# Nanobody edits against an ABM domain-containing protein

The target is an ABM domain-containing protein from Ktedonobacterales.

Target sequence: MAIEIVIFRLQEEVTRADFLAAVDETTALLKTQTGFLSRTVSQAESGEWIDILTWESIEAAKAAAAVFQTDAAGKRFSAYLDPQLIQVFYTEAVVEASASK

Starting nanobody, numbered sequentially like the target: QVQLQESGGGLVQAGGSLRLSCAASGHTDSINAIGWFRQAPGKEREFVGAIQMLFDLTSYADSVKDRFTISRDNAKNTVYLEMNNLKPEDTAVYYCAAILPGTIARNSRTGYQYWGQGTQVTVSS

The predicted pose of the binder on its target:
């Protein structure tokens, strides 16, 4: 299992509602990609957005990124980001634990 | 390790065009951004432009905005700087540089971990 982590801020003029619509639109795109497992989008109190995706492999994540770059939905999403405040990590899960009920 | 090699520099008349290439090799799959910088004699190295690799987002210094374009060829791990309407003040050594994951792409050399050797661009009037 691979974990993709993207940390960013939005351009000043971008509304939360417009951004969340782009998240929904790109989630629909990502669900069509081989190896997609999950997406969680959150925002820190300091204002950074954190987009965490899980994939079957790093190769799957990078193949989906190539599709994202050319797709109209991906381009709309990307236009909302401040290009100077983007961080990207590709990792492989080392330990996975969940709460038992 | 990432290695970067610039090419395509040379002598050009004012108003002319050049395309620089930045060929990346080594562990290129983890590059966050590629930036272009330039340094004229007696001046500090200055930001020209950059491309964030995940989103293909570009940014440019105001002095080159609308004249310079950054693009890339994923199959060749190559980033290009197309320079149009060149002016004598664009004369400099041009460098490409890379930021790896965990570092924010910036309009300054801070955070760029790998650098090419540079290629000379000379614009004559």
């Amino acid at each position: 299992m691979a974990i993709e982590i993207v940390i960013f801020r939005l351009q000043e003029e971008v509304t939360r509602a417009d951004f969340l619509a782009a998240v929904d639109e790109t989630t629909a795109l990502l669900k069509t990609q081989t190896g997609f497992l999950s997406r969680t989008v959150s925002q820190a109190e300091s204002g950074e957005w954190i987009d965490i995706l899980t994939w079957e492999s790093i190769e799957a994540a990078k193949a989906a990124a190539a599709v994202f770059q050319t797709d109209a939905a991906g381009k709309r999403f990307s236009a909302y980001l401040d290009p100077q405040l983007i961080q990207v990590f590709y990792t492989e899960a080392v330990v996975e634990a969940s709460a038992s009920k | 390790q990432v290695q970067l090699q610039e090419s395509g520099g040379g002598l050009v008349q004012a108003g002319g065009s050049l395309r620089l290439s930045c060929a990346a090799s080594g562990h290129t799959d983890s590059i966050n951004a590629i930036g272009w910088f330039r340094q004229a004699p007696g001046k500090e190295r200055e930001f020209v432009g950059a491309i964030q690799m995940l989103f293909d987002l570009t940014s440019y210094a105001d002095s080159v905005k609308d004249r310079f374009t950054i693009s890339r060829d994923n199959a060749k791990n190559t980033v290009y700087l197309e320079m149009n309407n060149l002016k004598p003040e664009d004369t400099a050594v041009y460098y490409c540089a890379a930021i790896l994951p965990g570092t924010i792409a910036r309009n300054s050399r801070t955070g760029y971990q790998y650098w090419g050797q540079g290629t000379q661009v000379t614009v004559s009037s």

All structures and binding effects here are computed, so however believable they seem, they remain unmeasured predictions.

## The CDR3 and CDR1 loops

What does P101L, in the binder's CDR3, do to the starting design?

Prediction: The mutant scores far above it. Proline lies against target F89, whereas leucine reaches target V88 and Y90. Nearby, the binder's backbone gains hydrogen bonds, from G102 to target Q87 and V88 and from A105 to target I86. Replacing the rigid proline probably lets the loop settle along the target's strand. This mutant becomes the parent sequence, on which further edits are made.

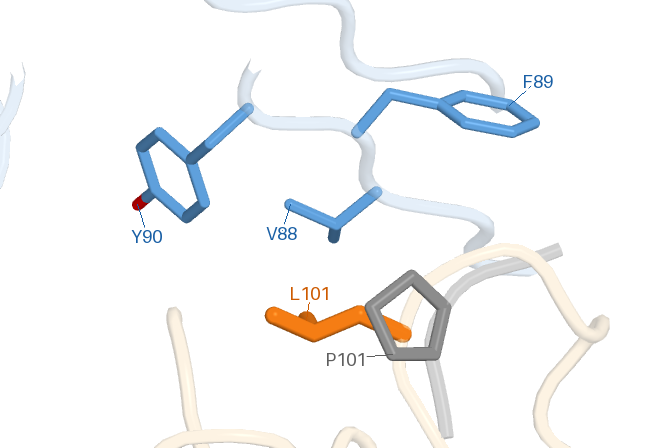
P101L beside target V88, F89 and Y90, with the old side chain gray, the new one orange and target residues blue. Throughout, dashed lines are the polar contacts of just the one model drawn; the description keeps to bonds found in a majority of the models.

How does N32G/I104Y, spanning CDR1 and CDR3, compare with the parent sequence?

Prediction: It is much less likely to bind, by the model. Glycine cannot make asparagine's hydrogen bond to the backbone of target I86. Tyrosine keeps isoleucine's contact with target Q87 but loses L85, and binder L54 parts from target V6. Either edit could be responsible, and neither is kept.

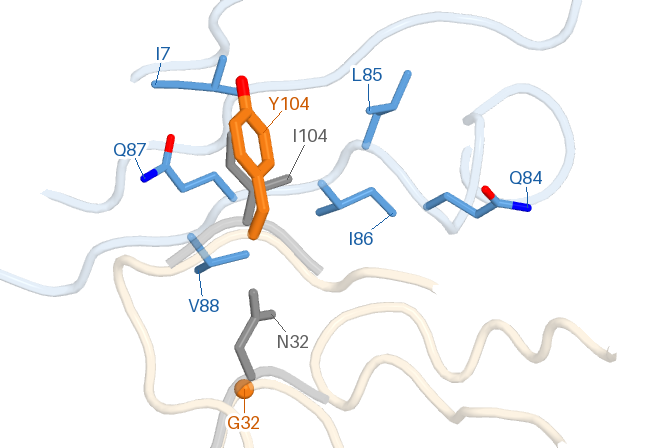
N32G/I104Y near target L85, I86, Q87 and V88.

## The CDR2 flank and the neighboring loops

What follows from L57E/A105R, in CDR2 and CDR3?

Prediction: Predicted binding is greatly reduced, and the model cannot place the mutant reliably. In the parent sequence, L57 rests against target S78 and P83, while A105 pairs its backbone with target I86. Putting charged side chains at these sites may disrupt the fit, but there are no dependable new contacts to inspect.

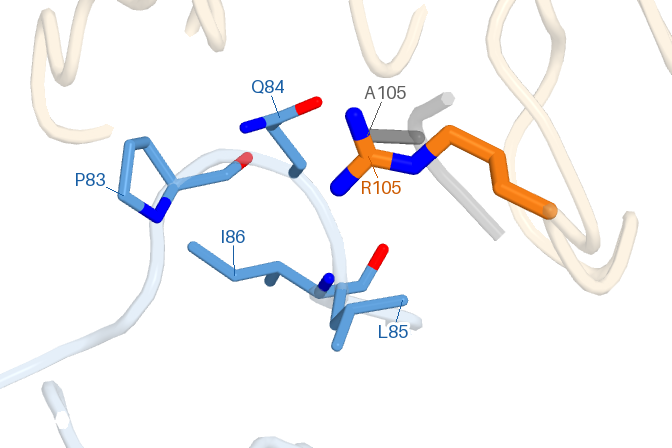
A105R, overlaid on the parent sequence's pose, near target P83, Q84, L85 and I86.

How does the binder respond to N32D/I104V?

Prediction: The mutant scores far below the parent sequence. Aspartate touches target V88 but loses the hydrogen bond to the I86 backbone, plausibly because it lacks asparagine's amide donor. Valine, shorter than isoleucine, touches target Q87 but no longer L85. These losses resemble those of N32G/I104Y, and again the edits cannot be separated.

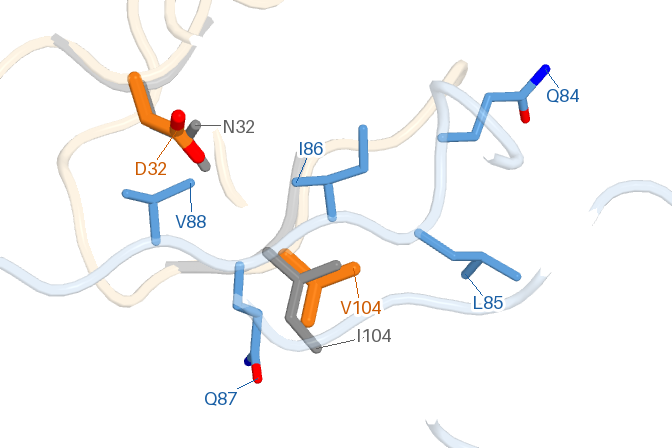
N32D/I104V beside target L85, I86, Q87 and V88.

What does L57E do by itself?

Prediction: Predicted binding is sharply reduced. Glutamate still lies against target S78 and P83, and even adds a hydrogen bond to the backbone of A79. The likely cost is stripping water from a charged group where leucine offers a nonpolar surface. This edit could account for the L57E/A105R result, leaving the effect of A105R unknown.

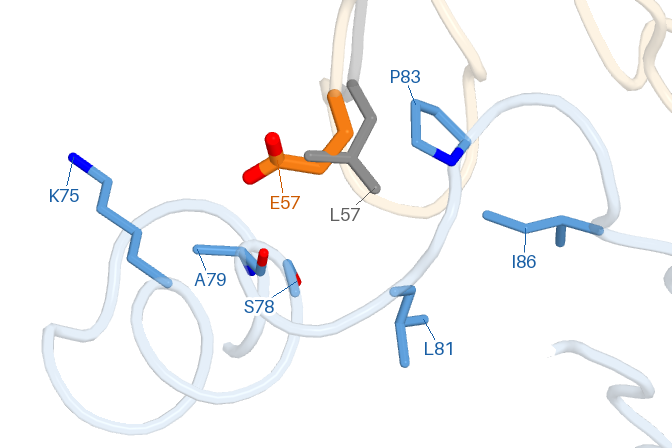
L57E among target S78, A79, L81 and P83.

Where does N32W/L57V stand against the parent sequence?

Prediction: By the model, it is far less likely to bind, and its position on the target is uncertain. Tryptophan may be too bulky where asparagine bonds to the backbone of target I86, and valine may be too short to cover target S78 and P83. The parent sequence still carries only P101L.

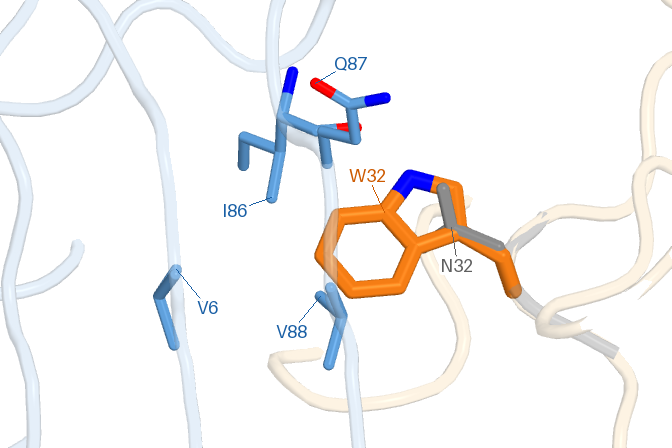
N32W, superimposed on the parent sequence's pose, near target V6, I86, Q87 and V88.

## CDR3 and CDR2 from target Q69 to Y90

What happens with I104T/R106T, both in CDR3?

Prediction: Predicted binding is improved. T104 keeps isoleucine's contact with target L85 and gives up Q87, while binder position 106 only grazes target Q84 as either arginine or threonine. These contacts do not explain the gain. Threonine does preserve isoleucine's branched shape while adding a hydroxyl, but removing the arginine could also matter. Both edits join the parent sequence.

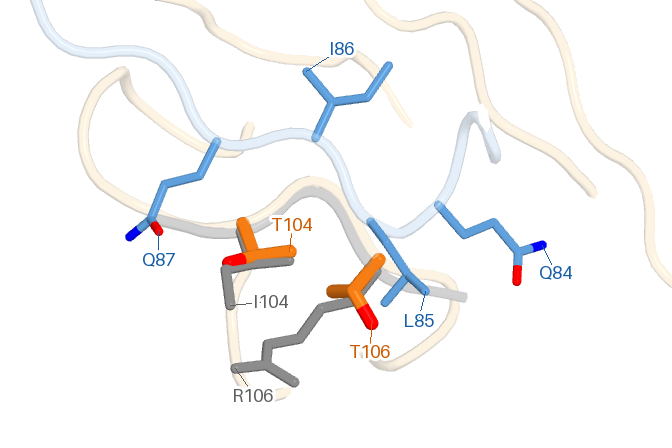
I104T/R106T alongside target Q84, L85, I86 and Q87.

What is the effect of Q52Y, in CDR2?

Prediction: The mutant scores far below the parent sequence, and no trustworthy binding arrangement emerges. Glutamine sits against target I86, a residue that binder N32 and F55 also contact. A rigid aromatic ring probably needs more room than this crowded spot allows, so Q52 stays.

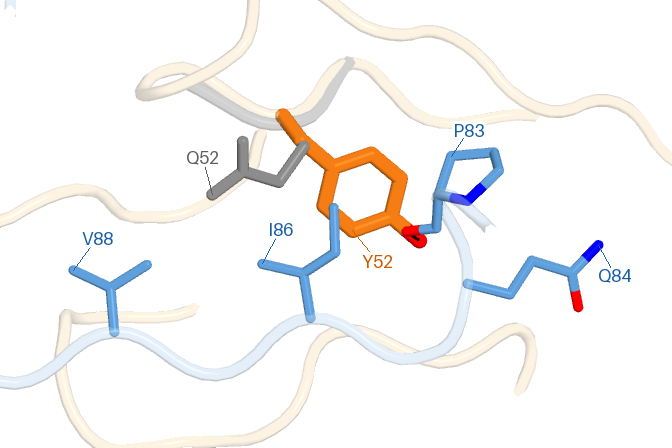
Q52Y near target P83, Q84, I86 and V88.

How does M53F/A105G, in CDR2 and CDR3, fare?

Prediction: It is more likely to bind than the parent sequence, by the model. F53 retains methionine's backbone hydrogen bond to target Q69, although framework residue R72 loses its own bond to Q69. At binder position 105, the backbone pairing moves from target I86 to Q84. Binder T104 gains a hydrogen bond to the Q84 backbone and a contact with I86.

Glycine's flexibility may let CDR3 follow the target's loop more closely, though phenylalanine's share cannot be separated out. The parent sequence takes on both edits.

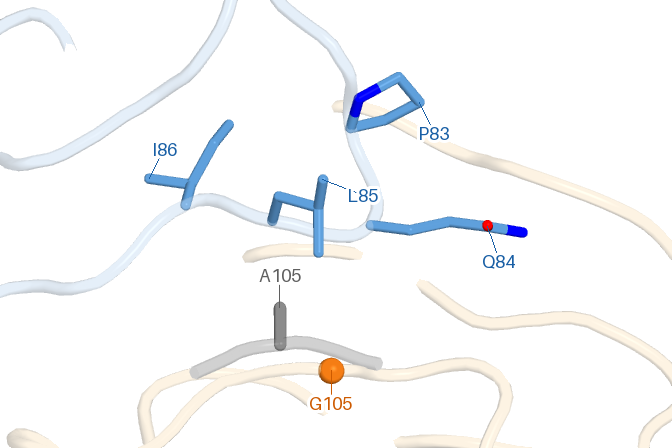
A105G next to target P83, Q84, L85 and I86.

What comes of D56N/L101W, in CDR2 and CDR3?

Prediction: Predicted binding is heavily reduced. N56 gives up aspartate's contact with target Q69. Tryptophan keeps target Y90 but trades V88 for K62.

The rest of the interface shifts too. Binder N32 touches target V88 instead of bonding to I86, binder L54 moves from target V6 to A65, and binder G102 loses its bond to target Q87. A new backbone hydrogen bond from binder Y60 to target Q84 does not compensate. The large indole ring may be pushing the loops out of place.

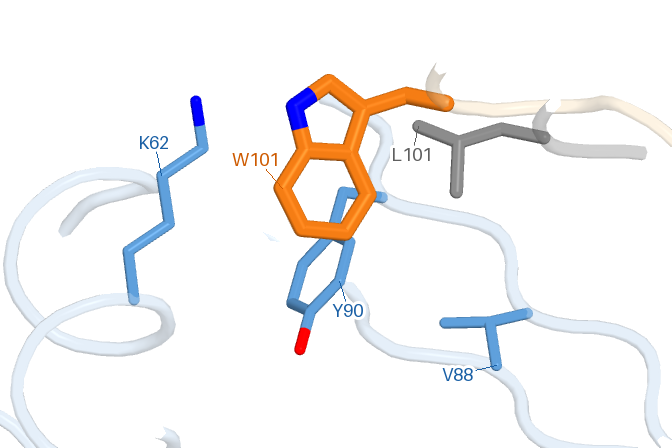
L101W with target K62, V88 and Y90.

And what about D56G/T110E, in the same two loops?

Prediction: Predicted binding is essentially unchanged. Glycine only brushes target Q69, and binder position 110 makes no lasting contact as threonine or glutamate. The D56 contact thus looks dispensable, which points toward tryptophan as the trouble in D56N/L101W without proving it. The parent sequence stays as it is.

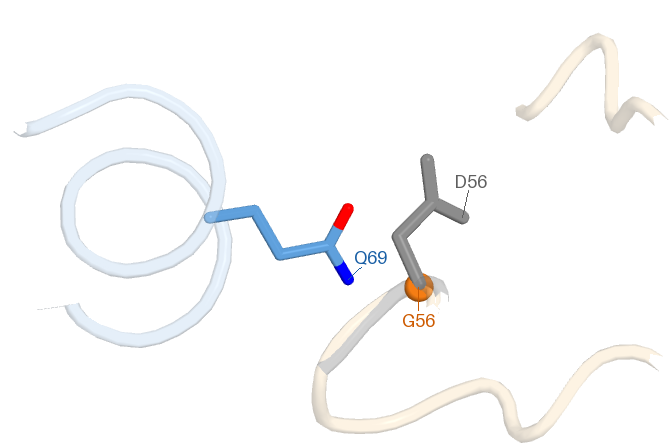
D56G beside target Q69.

## The target's hydrophobic pocket and adjoining loop

How does F55H/T104D, in CDR2 and CDR3, compare?

Prediction: This mutant is much less likely to bind, by the model, which cannot settle on a placement for it. In the parent sequence, F55 nestles among target V6, F68, F77, S78, L81 and I86. T104 hydrogen-bonds to the backbone of target Q84 and I86 while touching L85, I86 and Q87. Histidine is probably too polar for the pocket, and aspartate cannot donate hydrogen bonds as threonine does. Either could be decisive.

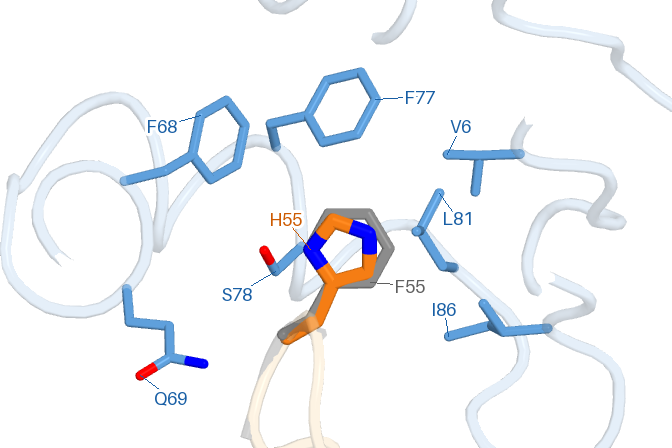
F55H, laid onto the parent sequence's pose, among target V6, F68, F77, S78, L81 and I86.

What does T104F do as a single edit?

Prediction: It scores far below the parent sequence. Phenylalanine touches only target Q87, losing threonine's backbone-directed hydrogen bonds and its contacts with L85 and I86. Like the earlier tyrosine, the ring seems unable to tuck in close to the target's main chain.

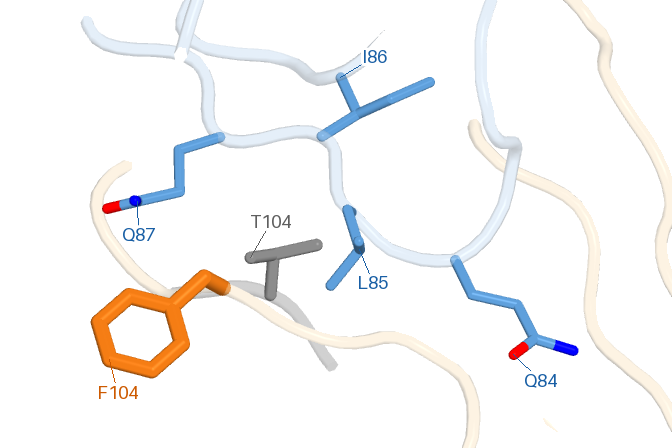
T104F against target Q84, L85, I86 and Q87.

What about T103S, one position along CDR3?

Prediction: The mutant scores about level with the parent sequence and is not adopted. Threonine and serine both just skim target I86 and Q87, so the missing methyl group appears to contribute little.

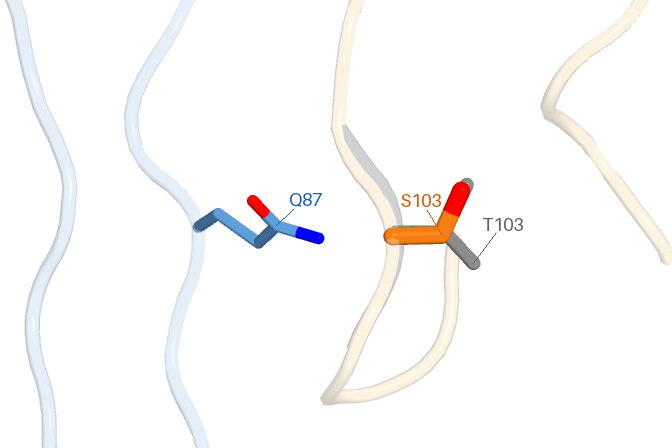
T103S near target Q87.

What happens with T104I, which restores the starting residue?

Prediction: Predicted binding is strongly reduced. Isoleucine touches target L85 and Q87, but has no hydroxyl to bond with the backbone of Q84 and I86. Binder S59 and G105 also lose their contacts with target Q84. This edit isolates the value of threonine in the current parent sequence, where its hydroxyl seems to hold the surrounding network together.

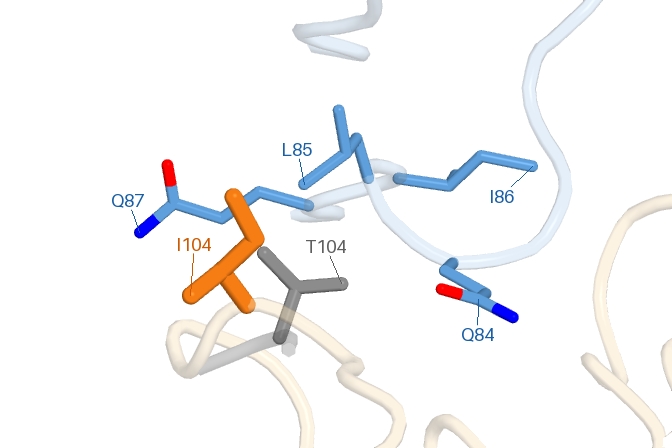
T104I alongside target Q84, L85, I86 and Q87.

How does F55I/G102S, in CDR2 and CDR3, turn out?

Prediction: The model finds it far less likely to bind and gives it no dependable orientation. Isoleucine is hydrophobic but may not fill the pocket as the F55 ring does. Serine may crowd the place where the G102 backbone bonds to target Q87 and V88. Neither edit is tested alone, and neither is kept.

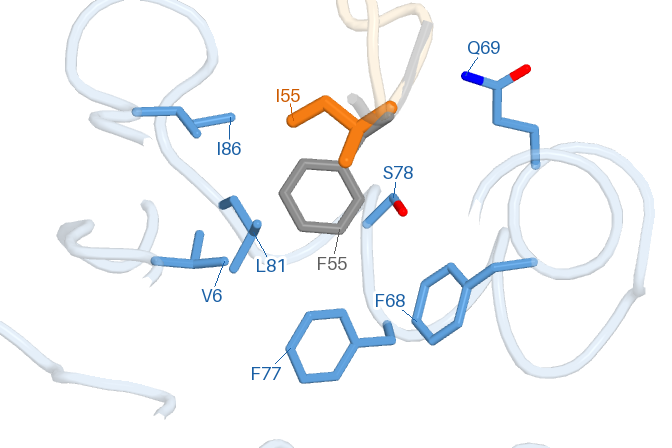
F55I, overlaid on the parent sequence's pose, among target V6, F68, F77, S78, L81 and I86.

What results from L57M/T106L, in CDR2 and CDR3?

Prediction: The mutant scores below the parent sequence. Methionine keeps leucine's contacts with target S78 and P83. L106 preserves threonine's backbone pairing with target Q84 and also leans against that residue, but binder T104 loses touch with target I86. Such small changes explain the decline only weakly, and the parent sequence is retained.

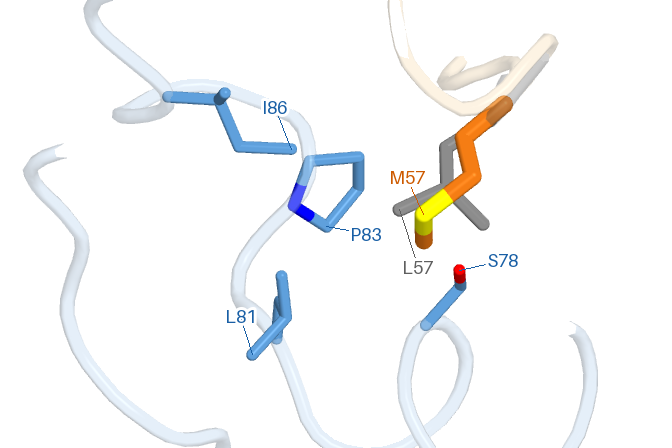
L57M beside target S78, L81, P83 and I86.

## The whole interface

The best design carries M53F/P101L/I104T/A105G/R106T. It scores far above the starting nanobody, and its interface is predicted with confidence.

Final sequence: QVQLQESGGGLVQAGGSLRLSCAASGHTDSINAIGWFRQAPGKEREFVGAIQFLFDLTSYADSVKDRFTISRDNAKNTVYLEMNNLKPEDTAVYYCAAILLGTTGTNSRTGYQYWGQGTQVTVSS

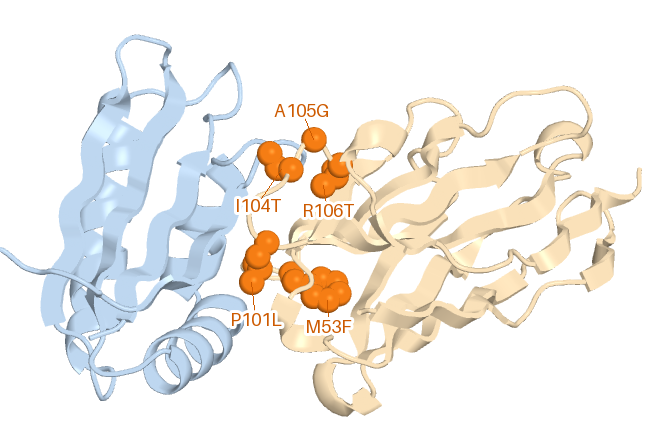
The final complex, with the target pale blue, the binder pale orange and side chains that differ from the start as orange spheres.

The predictions favor a binder that covers the target's hydrophobic surface and hydrogen-bonds to its backbone from Q84 to V88. In CDR2, that means F55 in the pocket around target F68, F77 and L81, with L54 against target V6 and V88, L57 against target S78 and P83, and the slender Q52 beside target I86.

In CDR3, they favor leucine at 101 against target V88 and Y90, and the small, hydroxyl-bearing threonine at 104. G102, G105 and T106 supply backbone pairing. From CDR1, N32 bonds to the backbone of target I86 and D29 forms a salt bridge with target K62. Binder positions 56, 103 and 110 appear more forgiving.

The single edits argue against glutamate at binder position 57, tyrosine at 52, proline at 101, and phenylalanine or isoleucine at 104. Replacing N32, F55 or G102, or putting tryptophan at 101, also looks unfavorable in the predictions, although that evidence comes only from paired edits.